# Shaping an antibody against Roseobacter acylphosphatase

The target, acylphosphatase from Roseobacter sp.: MTASITLTGVLGPAPMLPWIEGHAAKLGIRMRVISASQTCIRFEATGAEEMLQALTLGCSLGPHGVWVETADLTTL

The starting antibody Fv: VH: QVQLVQSGGGVVQPGRSLKLSCLASGYTFSISLMNWVKQRPGRGLEWIGRIFVFFDEIHYNQDFKDRFTISRDKSKNTLYLQMNSLRPEDTAVYYCARLFRRILEDWGQGTLVTVSS VL: DIQMTQSPSTLSASVGDRVTITCKASENINSLLSWYQQKPGKAPKLLIYGASSLQTGVPSRFSGSGSGTDFTLTISSLQPDDFATYYCGQTYSEPYTFGQGTKVEVK

Here is the predicted structure of the unmutated complex.
């Protein structure tokens, strides 16, 4: 299953992107960053549906110093 | 419909241990953020910590980190609170609660723990 | 840690009164503030989330306002079922913290 995941908020791409990649790896998710800014990160992710939902939930918390306002998962 | 059914409380002597349970239903427990919250008699609410169930990733309130351990069993849809070296000030009602979209939305009925000689 | 301060601690009111409870955060929490109602022997019940959004099943006489550090819960016309203790709580930053509570009791 392939999905687009969009995060909005006050994001620090430097700590946020490695955090996302680390959790995706633990879930067996293959991902590709589409765009990343201080307010929006978009990436495509391929994996089992339950694992994609877990990643999206985890992203809503993020690492220290990141505030995620929205985290949306859209199936492609 | 989300339900959190708690058990495992009681009266215990100081220095003893107790393990509380919180049985979850009506949602996918394995991909949830679960919390424990303490309420002393006549006092407000204190957050103990939370677990991201899937990753077994736990964050504690520093005031509880030394003596309390959060755990879960995904196959039983059950969240646990292990409380060690209990003191009279641990006398309280303990709630489990589900964090959903940054909101402590769903709460268990509470479990009374009484620590006295 | 973010401290949450409620006012007043106790409030005596009659049915039909307009009741206002305030909650102040020690630092900016955006709008990640919830209001809870608790009756004796019961768990907290979510009333308001996101500072101003009404939880499903909660009567429209309850409303919330504010952002940043200053928040208000209002009951427009107090009903008998509304005599309870009210808490604010923030989930902006760990540790999550709560106000000390406001008891609304019969005048």
């Amino acid at each position: 299953m392939t999905a687009s995941i969009t995060l909005t908020g006050v994001l620090g791409p430097a700590p946020m992107l490695p955090w996302i990649e680390g959790h995706a790896a633990k879930l067996g998710i293959r991902m590709r960053v589409i765009s990343a800014s201080q307010t929006c990160i978009r990436f495509e992710a391929t994996g089992a549906e339950e694992m994609l939902q877990a990643l999206t939930l985890g992203c809503s918390l993020g690492p220290h110093g990141v505030w995620v306002e929205t985290a949306d998962l859209t199936t492609l | 419909q989300v339900q959190l059914v708690q058990s495992g409380g009681g009266v215990v002597q100081p220095g003893r241990s107790l393990k509380l349970s919180c049985l979850a239903s009506g949602y996918t427990f394995s991909i949830s953020l679960m919390n424990w919250v303490k309420q002393r008699p006549g006092r407000g609410l204190e957050w103990i910590g939370r677990i991201f169930v899937f990753f077994d990733e736990i964050h504690y309130n520093q005031d509880f980190k030394d003596r309390f351990t959060i755990s879960r069993d995904k196959s039983k849809n059950t969240l646990y609170l292990q409380m060690n070296s209990l003191r009279p000030e641990d006398t309280a009602v303990y709630y489990c609660a589900r964090l959903f979209r940054r909101i402590l939305e769903d709460w268990g009925q509470g479990t009374l723990v009484t620590v006295s000689s | 840690d973010i401290q949450m301060t409620q006012s007043p601690s106790t409030l005596s009111a009659s049915v039909g009164d307009r009741v206002t409870i305030t909650c102040k955060a020690s630092e900016n929490i955006n709008s990640l503030l919830s209001w809870y109602q608790q009756k004796p022997g019961k768990a907290p019940k979510l009333l308001i989330y996101g500072a101003s959004s009404l939880q499903t099943g909660v009567p429209s006489r309850f409303s919330g306002s504010g952002s940043g550090t200053d928040f208000t819960l209002t009951i427009s016309s107090l009903q008998p079922d509304d005599f309870a203790t009210y808490y604010c709580g923030q989930t902006y930053s760990e540790p999550y913290t709560f106000g000390q509570g406001t008891k609304v009791e019969v005048k």

The site spans helices, including target His23, Lys26, Leu27 and residues from Glu50 to Leu61, a loop at His64 to Val66, and strands bearing Val10 and Trp67 to Ala71. Antibody residues are marked heavy or light and numbered sequentially along each chain; all others are the target's. Every structure and binding verdict here is computed, not measured.

## The heavy and light loops

The starting design has no reliable pose, so the contacts of heavy Leu33 are unknown. Does heavy L33F retain, exceed or fall short of its binding?

Result: It roughly retains the predicted binding, still without a settled pose. The start remains the running best.

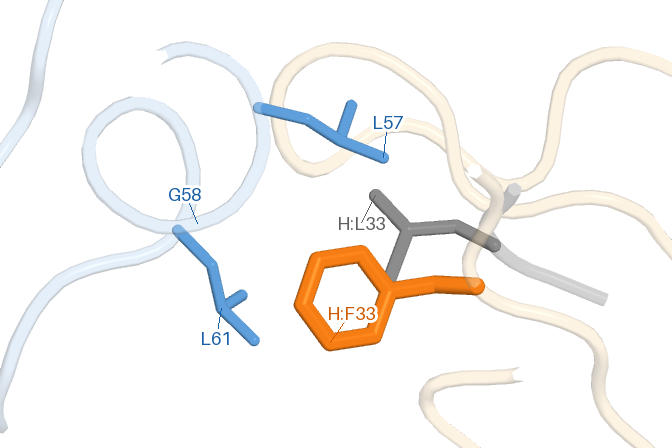
Heavy L33F near target Leu57, Gly58 and Leu61, with the old side chain gray, the new orange and the target blue. Each close-up shows one of several predicted models, with close polar atoms joined by dashes; the text follows the consensus of the predictions, so the two can differ.

Light Thr91, in CDR-L3, likewise has no known partner. What would you expect from light T91N?

Result: Expect stronger binding, probably; this becomes the running best. A credible pose emerges, yet light Asn91 makes no lasting contact, so its effect may be indirect.

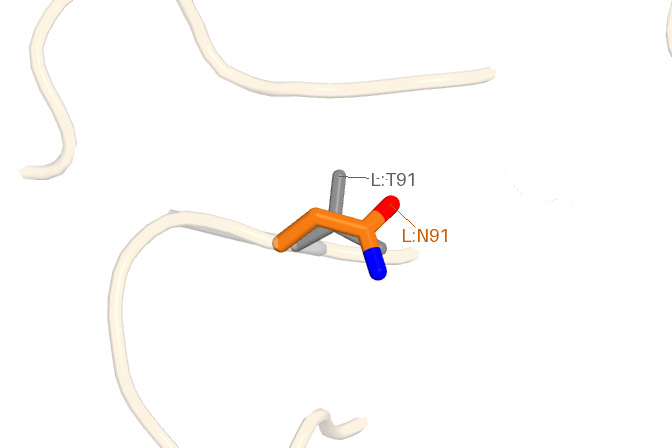
Light T91N, with no target residue close enough to draw.

## Facing the helices

Heavy Arg50 grazes target Leu61, while heavy Arg101 has no steady partner. Could heavy R50H/R101K boost binding?

Result: No, predicted binding falls, and the pose becomes uncertain. Such sparse contacts do not explain the loss.

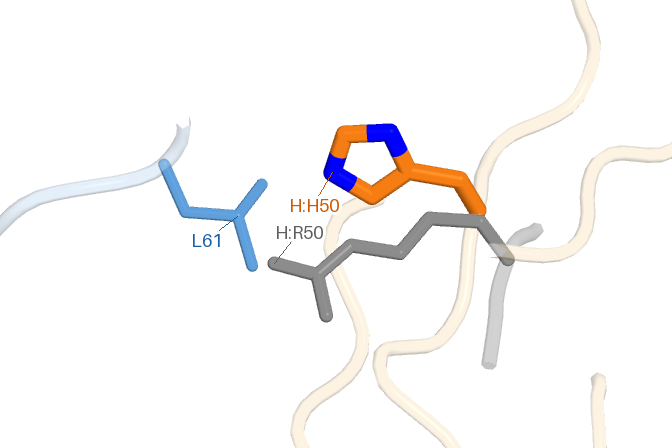
Heavy R50H beside target Leu61.

Heavy Thr28 brushes target Glu50, and heavy Phe54 rests against Leu27 and Met51. How does heavy T28S/F54Y alter the interaction?

Result: The modelled interaction is diminished, with no dependable pose. The added hydroxyl may suit this greasy patch poorly, though neither edit is tested alone.

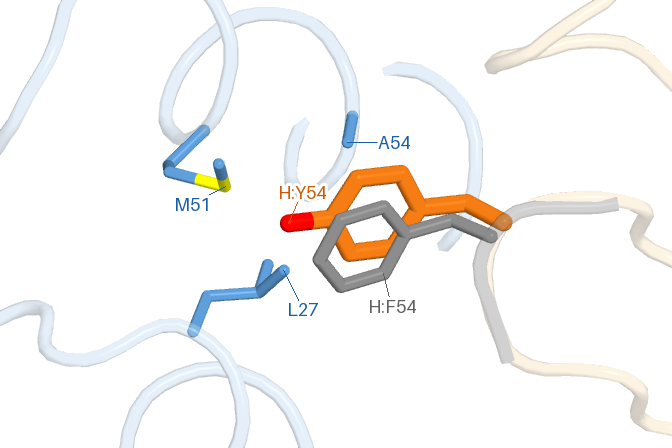
Heavy F54Y near target Leu27, Met51 and Ala54.

While heavy Phe54 covers that patch, heavy Arg102 hydrogen-bonds to the backbone of target Ser60. How would heavy F54M/R102H change engagement?

Result: It weakens predicted engagement and unsettles the pose. Histidine may be too short to reach that backbone.

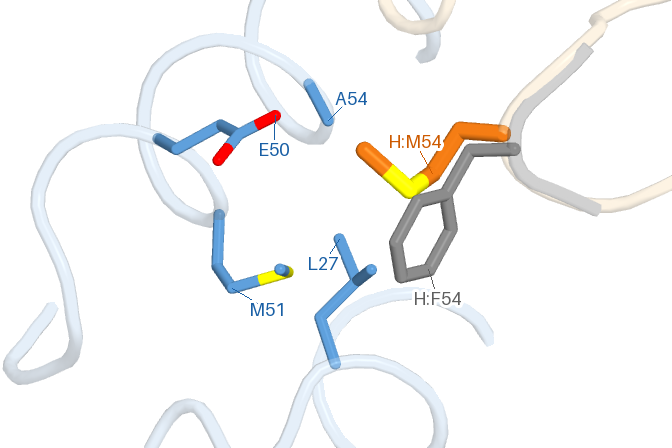
Heavy F54M near target Leu27, Glu50, Met51 and Ala54.

## Across helices and strands

Heavy Ile31 contacts target Glu50 and Ala54, heavy Phe55 meets His23, Lys26 and Leu27, and light Leu32 leans on Trp67. Does heavy I31T/F55W with light L32F match, exceed or trail the running best?

Result: It falls far short in predicted binding, with no clear pose. Two larger side chains may crowd the interface, while threonine offers less hydrophobic surface.

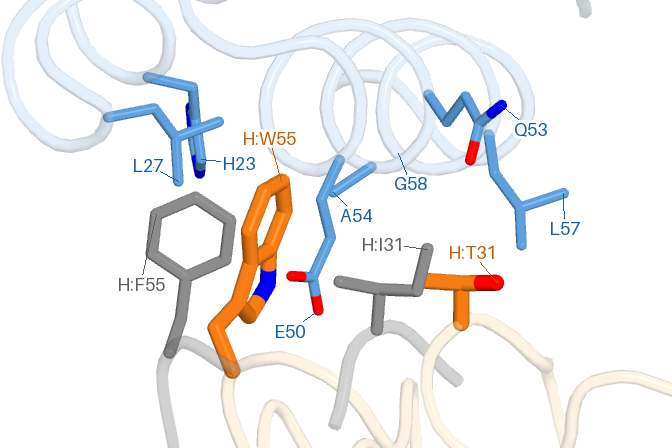
Heavy I31T/F55W near target His23, Leu27, Glu50 and Ala54.

Light Asn30, Leu32 and Tyr92 all lie against target Trp67. What would you expect from light N30Y/L32A/Y92F?

Result: Expect stronger binding; all three edits carry forward. Light Tyr30 reaches target Val10, while light Ala32 and Phe92 keep Trp67. Heavy Ile31 gains Leu57, heavy Phe54 gains Ala54, and heavy Arg102 adds a hydrogen bond to the Leu61 backbone, suggesting that the whole antibody seats better.

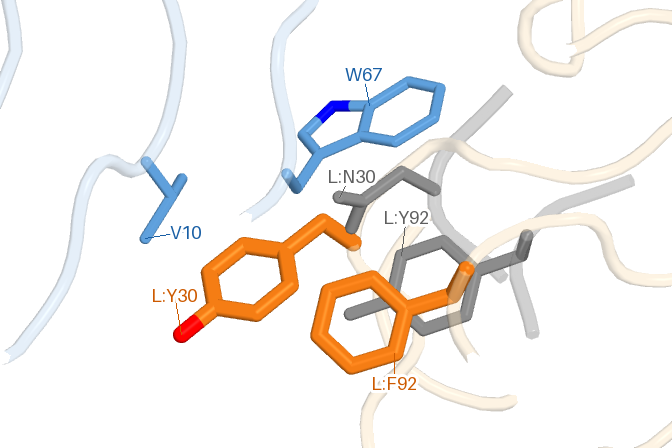
Light N30Y/Y92F beside target Val10 and Trp67.

Heavy Ile31 now covers target Glu50, Gln53, Ala54 and Leu57, heavy Phe52 meets Leu57 and Gly58, and light Phe92 touches Trp67. Could heavy I31P/F52V with light F92M boost binding?

Result: No, predicted binding drops sharply, leaving no trustworthy pose. Proline may distort CDR-H1, and two aromatic contacts change at once, so the cause is unresolved.

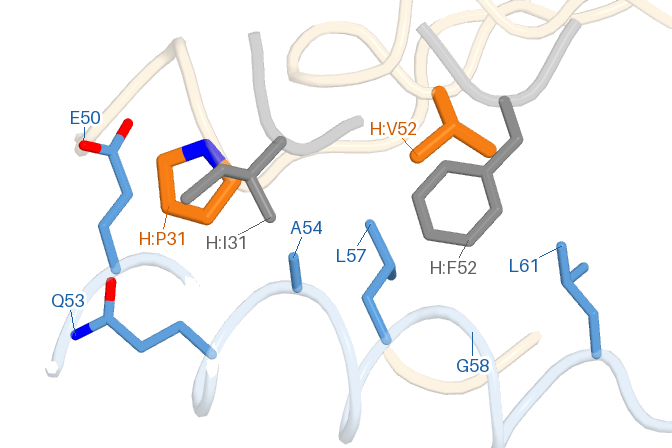
Heavy I31P/F52V near target Glu50, Ala54, Leu57 and Gly58.

Neither heavy Phe100 nor light Ser31 touches the target consistently. How does heavy F100I with light S31K alter the interaction?

Result: The computed interaction is enhanced, and both edits stay. Light Lys31 only skims target Trp67, and heavy Ile100 has no steady partner. Elsewhere, heavy Glu57 gains a salt bridge to target Lys26, hinting at an indirect benefit.

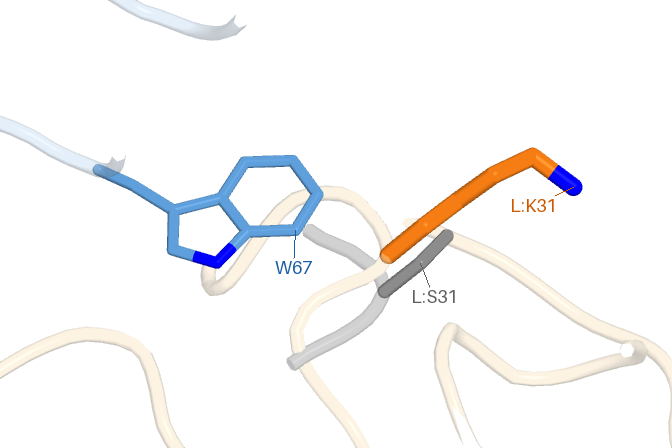
Light S31K beside target Trp67.

Heavy Phe52 still sits on target Leu57 and Gly58, and heavy Arg101 just reaches Glu69. How would heavy F52E/R101L change engagement?

Result: It strengthens predicted engagement, giving a new running best. Heavy Glu52 hydrogen-bonds to target His23 and contacts Leu61, while heavy Leu101 settles on Thr70 and Ala71. The new polar bond and strand packing plausibly outweigh heavy Phe54 losing Ala54.

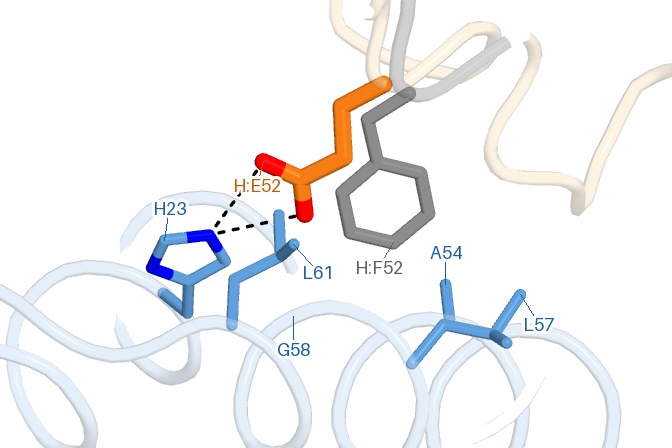
Heavy F52E near target His23, Leu57, Gly58 and Leu61.

## Around the target's loop and strand

Heavy Leu101 rests on target Thr70 and Ala71, and light Ser93 grazes His64. Does heavy L101D with light S93R retain, exceed or fall short of the running best's binding?

Result: It is predicted to fall far short, and its placement is uncertain. Aspartate may pay heavily for shedding water where leucine packed, though the light edit could contribute.

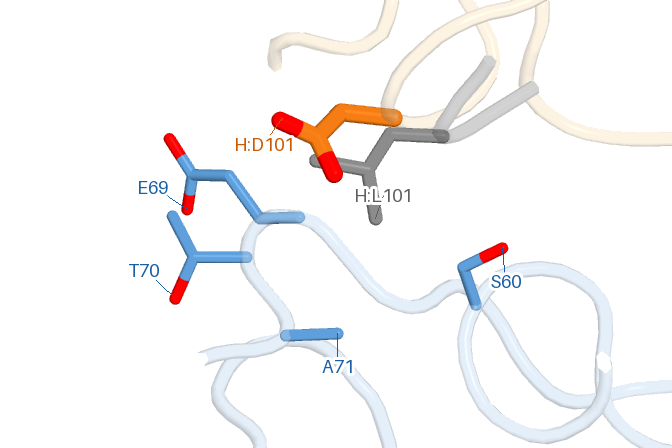
Heavy L101D near target Ser60, Glu69, Thr70 and Ala71.

Heavy Phe55 contacts target Lys26 and Leu27, and heavy Leu99 brushes Leu61. Heavy Arg102 hydrogen-bonds to the backbones of Ser60, Leu61 and Val66 and lies against Leu61 and Trp67. What would you expect from heavy F55L/L99Q/R102K?

Result: Expect stronger binding, probably; the variant is carried forward. Those contacts persist except the Ser60 bond, while heavy Phe54 regains Ala54 and heavy Glu57 packs against Lys26. Slimmer side chains may allow a closer fit, but no single edit can take credit.

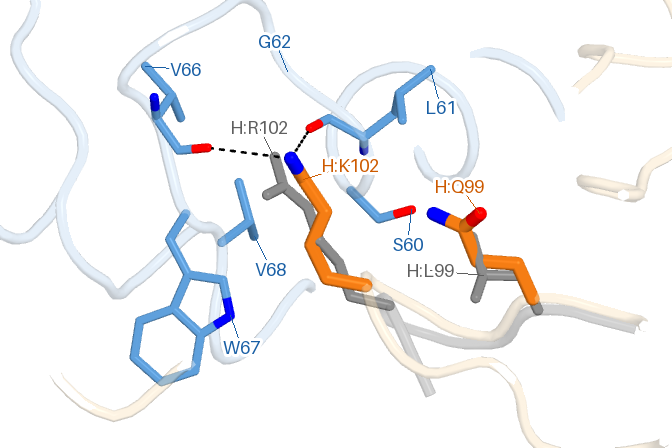
Heavy L99Q/R102K near target Ser60, Leu61, Val66 and Trp67.

## The helical face and its flanks

Heavy Ile31 spans target Glu50, Gln53, Ala54 and Leu57, and heavy Leu101 meets Thr70. Could heavy I31H/L101P boost binding?

Result: No, predicted binding declines. Heavy His31 hydrogen-bonds to the Glu50 backbone but loses Leu57, and heavy Pro101 trades Thr70 for Ser60. Heavy Leu55 loses Lys26, and heavy Lys102 loses Trp67. One new bond apparently cannot repay the lost packing.

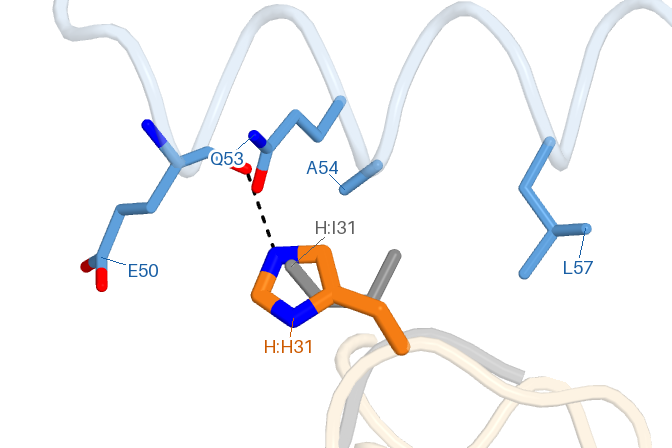
Heavy I31H near target Glu50, Gln53, Ala54 and Leu57.

Heavy Leu33 contacts target Leu57 and Leu61, heavy Phe54 covers Leu27, Glu50, Met51 and Ala54, and light Asn91 skims Trp67. How does heavy L33K/F54H with light N91R alter the interaction?

Result: The modelled interaction is greatly diminished, with no reliable pose. Two added charges and a more polar ring probably suit these largely hydrophobic surfaces poorly.

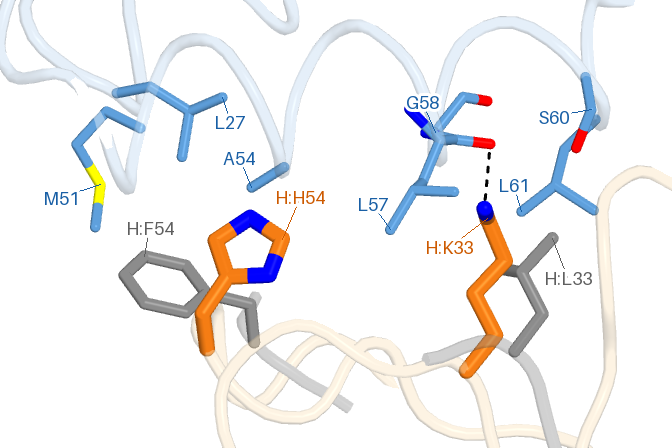
Heavy L33K/F54H near target Leu27, Met51, Leu57 and Leu61.

Start again from those contacts of heavy Leu33 and Phe54. How would heavy L33V/F54M change engagement?

Result: It leaves predicted engagement about unchanged, and the running best stands. Heavy Val33 keeps Leu61, and heavy Met54 keeps Met51 and Ala54, though heavy Ile31, Arg50 and Lys102 each lose some packing. Staying hydrophobic may suffice here. That casts suspicion on heavy R102H in the earlier F54M pairing, although the backgrounds differ.

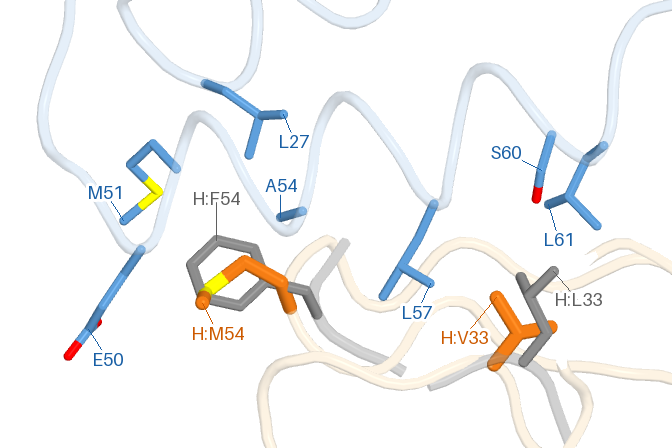
Heavy L33V/F54M near target Met51, Ala54, Leu57 and Leu61.

Heavy Leu55 touches target Lys26 and Leu27, light Tyr30 meets Val10, and light Phe92 covers Gly65 and Trp67. Does heavy L55F with light Y30F/F92K match, exceed or trail the running best?

Result: It falls short in predicted binding. Heavy Phe55 adds His23 and light Phe30 adds Trp67, but light Lys92 merely brushes Val66 and Trp67. Heavy Glu52, Glu57 and Lys102 lose packing against Leu61, Lys26 and Trp67, respectively. Removing the ring at light 92 is a plausible cause.

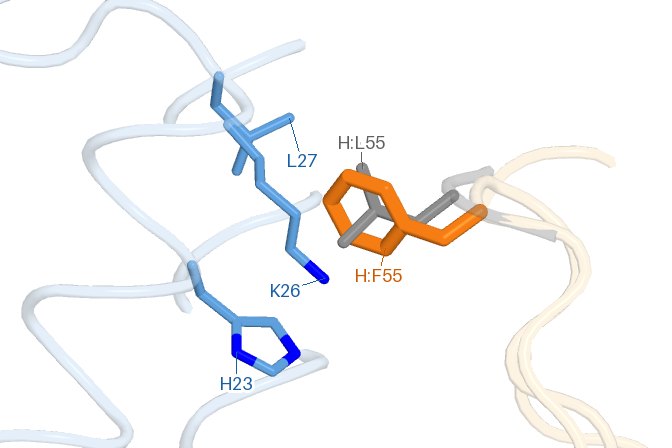
Heavy L55F near target His23, Lys26 and Leu27.

## The whole interface

The overall best carries heavy F52E/F55L/L99Q/F100I/R101L/R102K and light N30Y/S31K/L32A/T91N/Y92F. It has a confidently modelled interface and is predicted to bind far better than the start.

Its sequence: VH: QVQLVQSGGGVVQPGRSLKLSCLASGYTFSISLMNWVKQRPGRGLEWIGRIEVFLDEIHYNQDFKDRFTISRDKSKNTLYLQMNSLRPEDTAVYYCARQILKILEDWGQGTLVTVSS VL: DIQMTQSPSTLSASVGDRVTITCKASENIYKALSWYQQKPGKAPKLLIYGASSLQTGVPSRFSGSGSGTDFTLTISSLQPDDFATYYCGQNFSEPYTFGQGTKVEVK

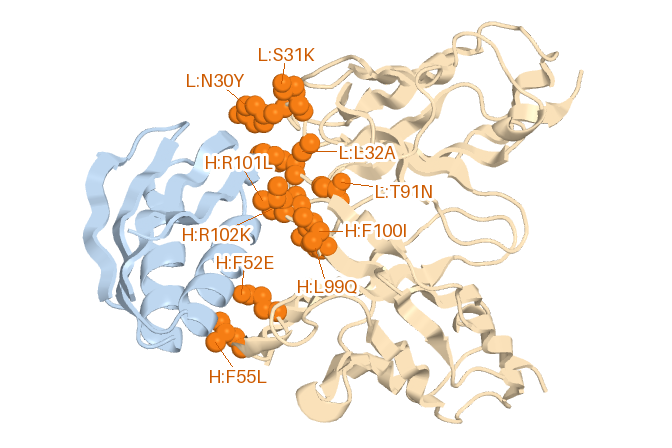
The final complex, target pale blue and binder pale orange, with side chains that differ from the start as orange spheres.

On the target's helices, the predictions favor hydrophobic side chains at heavy 31, 33, 54 and 55, covering Leu27, Met51, Ala54, Leu57 and Leu61. Polar anchors accompany them: heavy Glu52 to His23, heavy Glu57 to Lys26, and a long basic side chain at heavy 102 to the Leu61 and Val66 backbones.

On the strands, they favor heavy Leu101 against Thr70, an aromatic at light 30 against Val10, and small light Ala32 with aromatic light Phe92 around Trp67. Light Asn91 helps despite scant contact and is the only gain traced to a single edit.

The warnings come from combined edits and are therefore tentative. The predictions favor avoiding charge at heavy 33 and light 91 or 92, aspartate at heavy 101, proline at heavy 31 or 101, polar rings at heavy 54, and extra bulk at heavy 55 or light 32.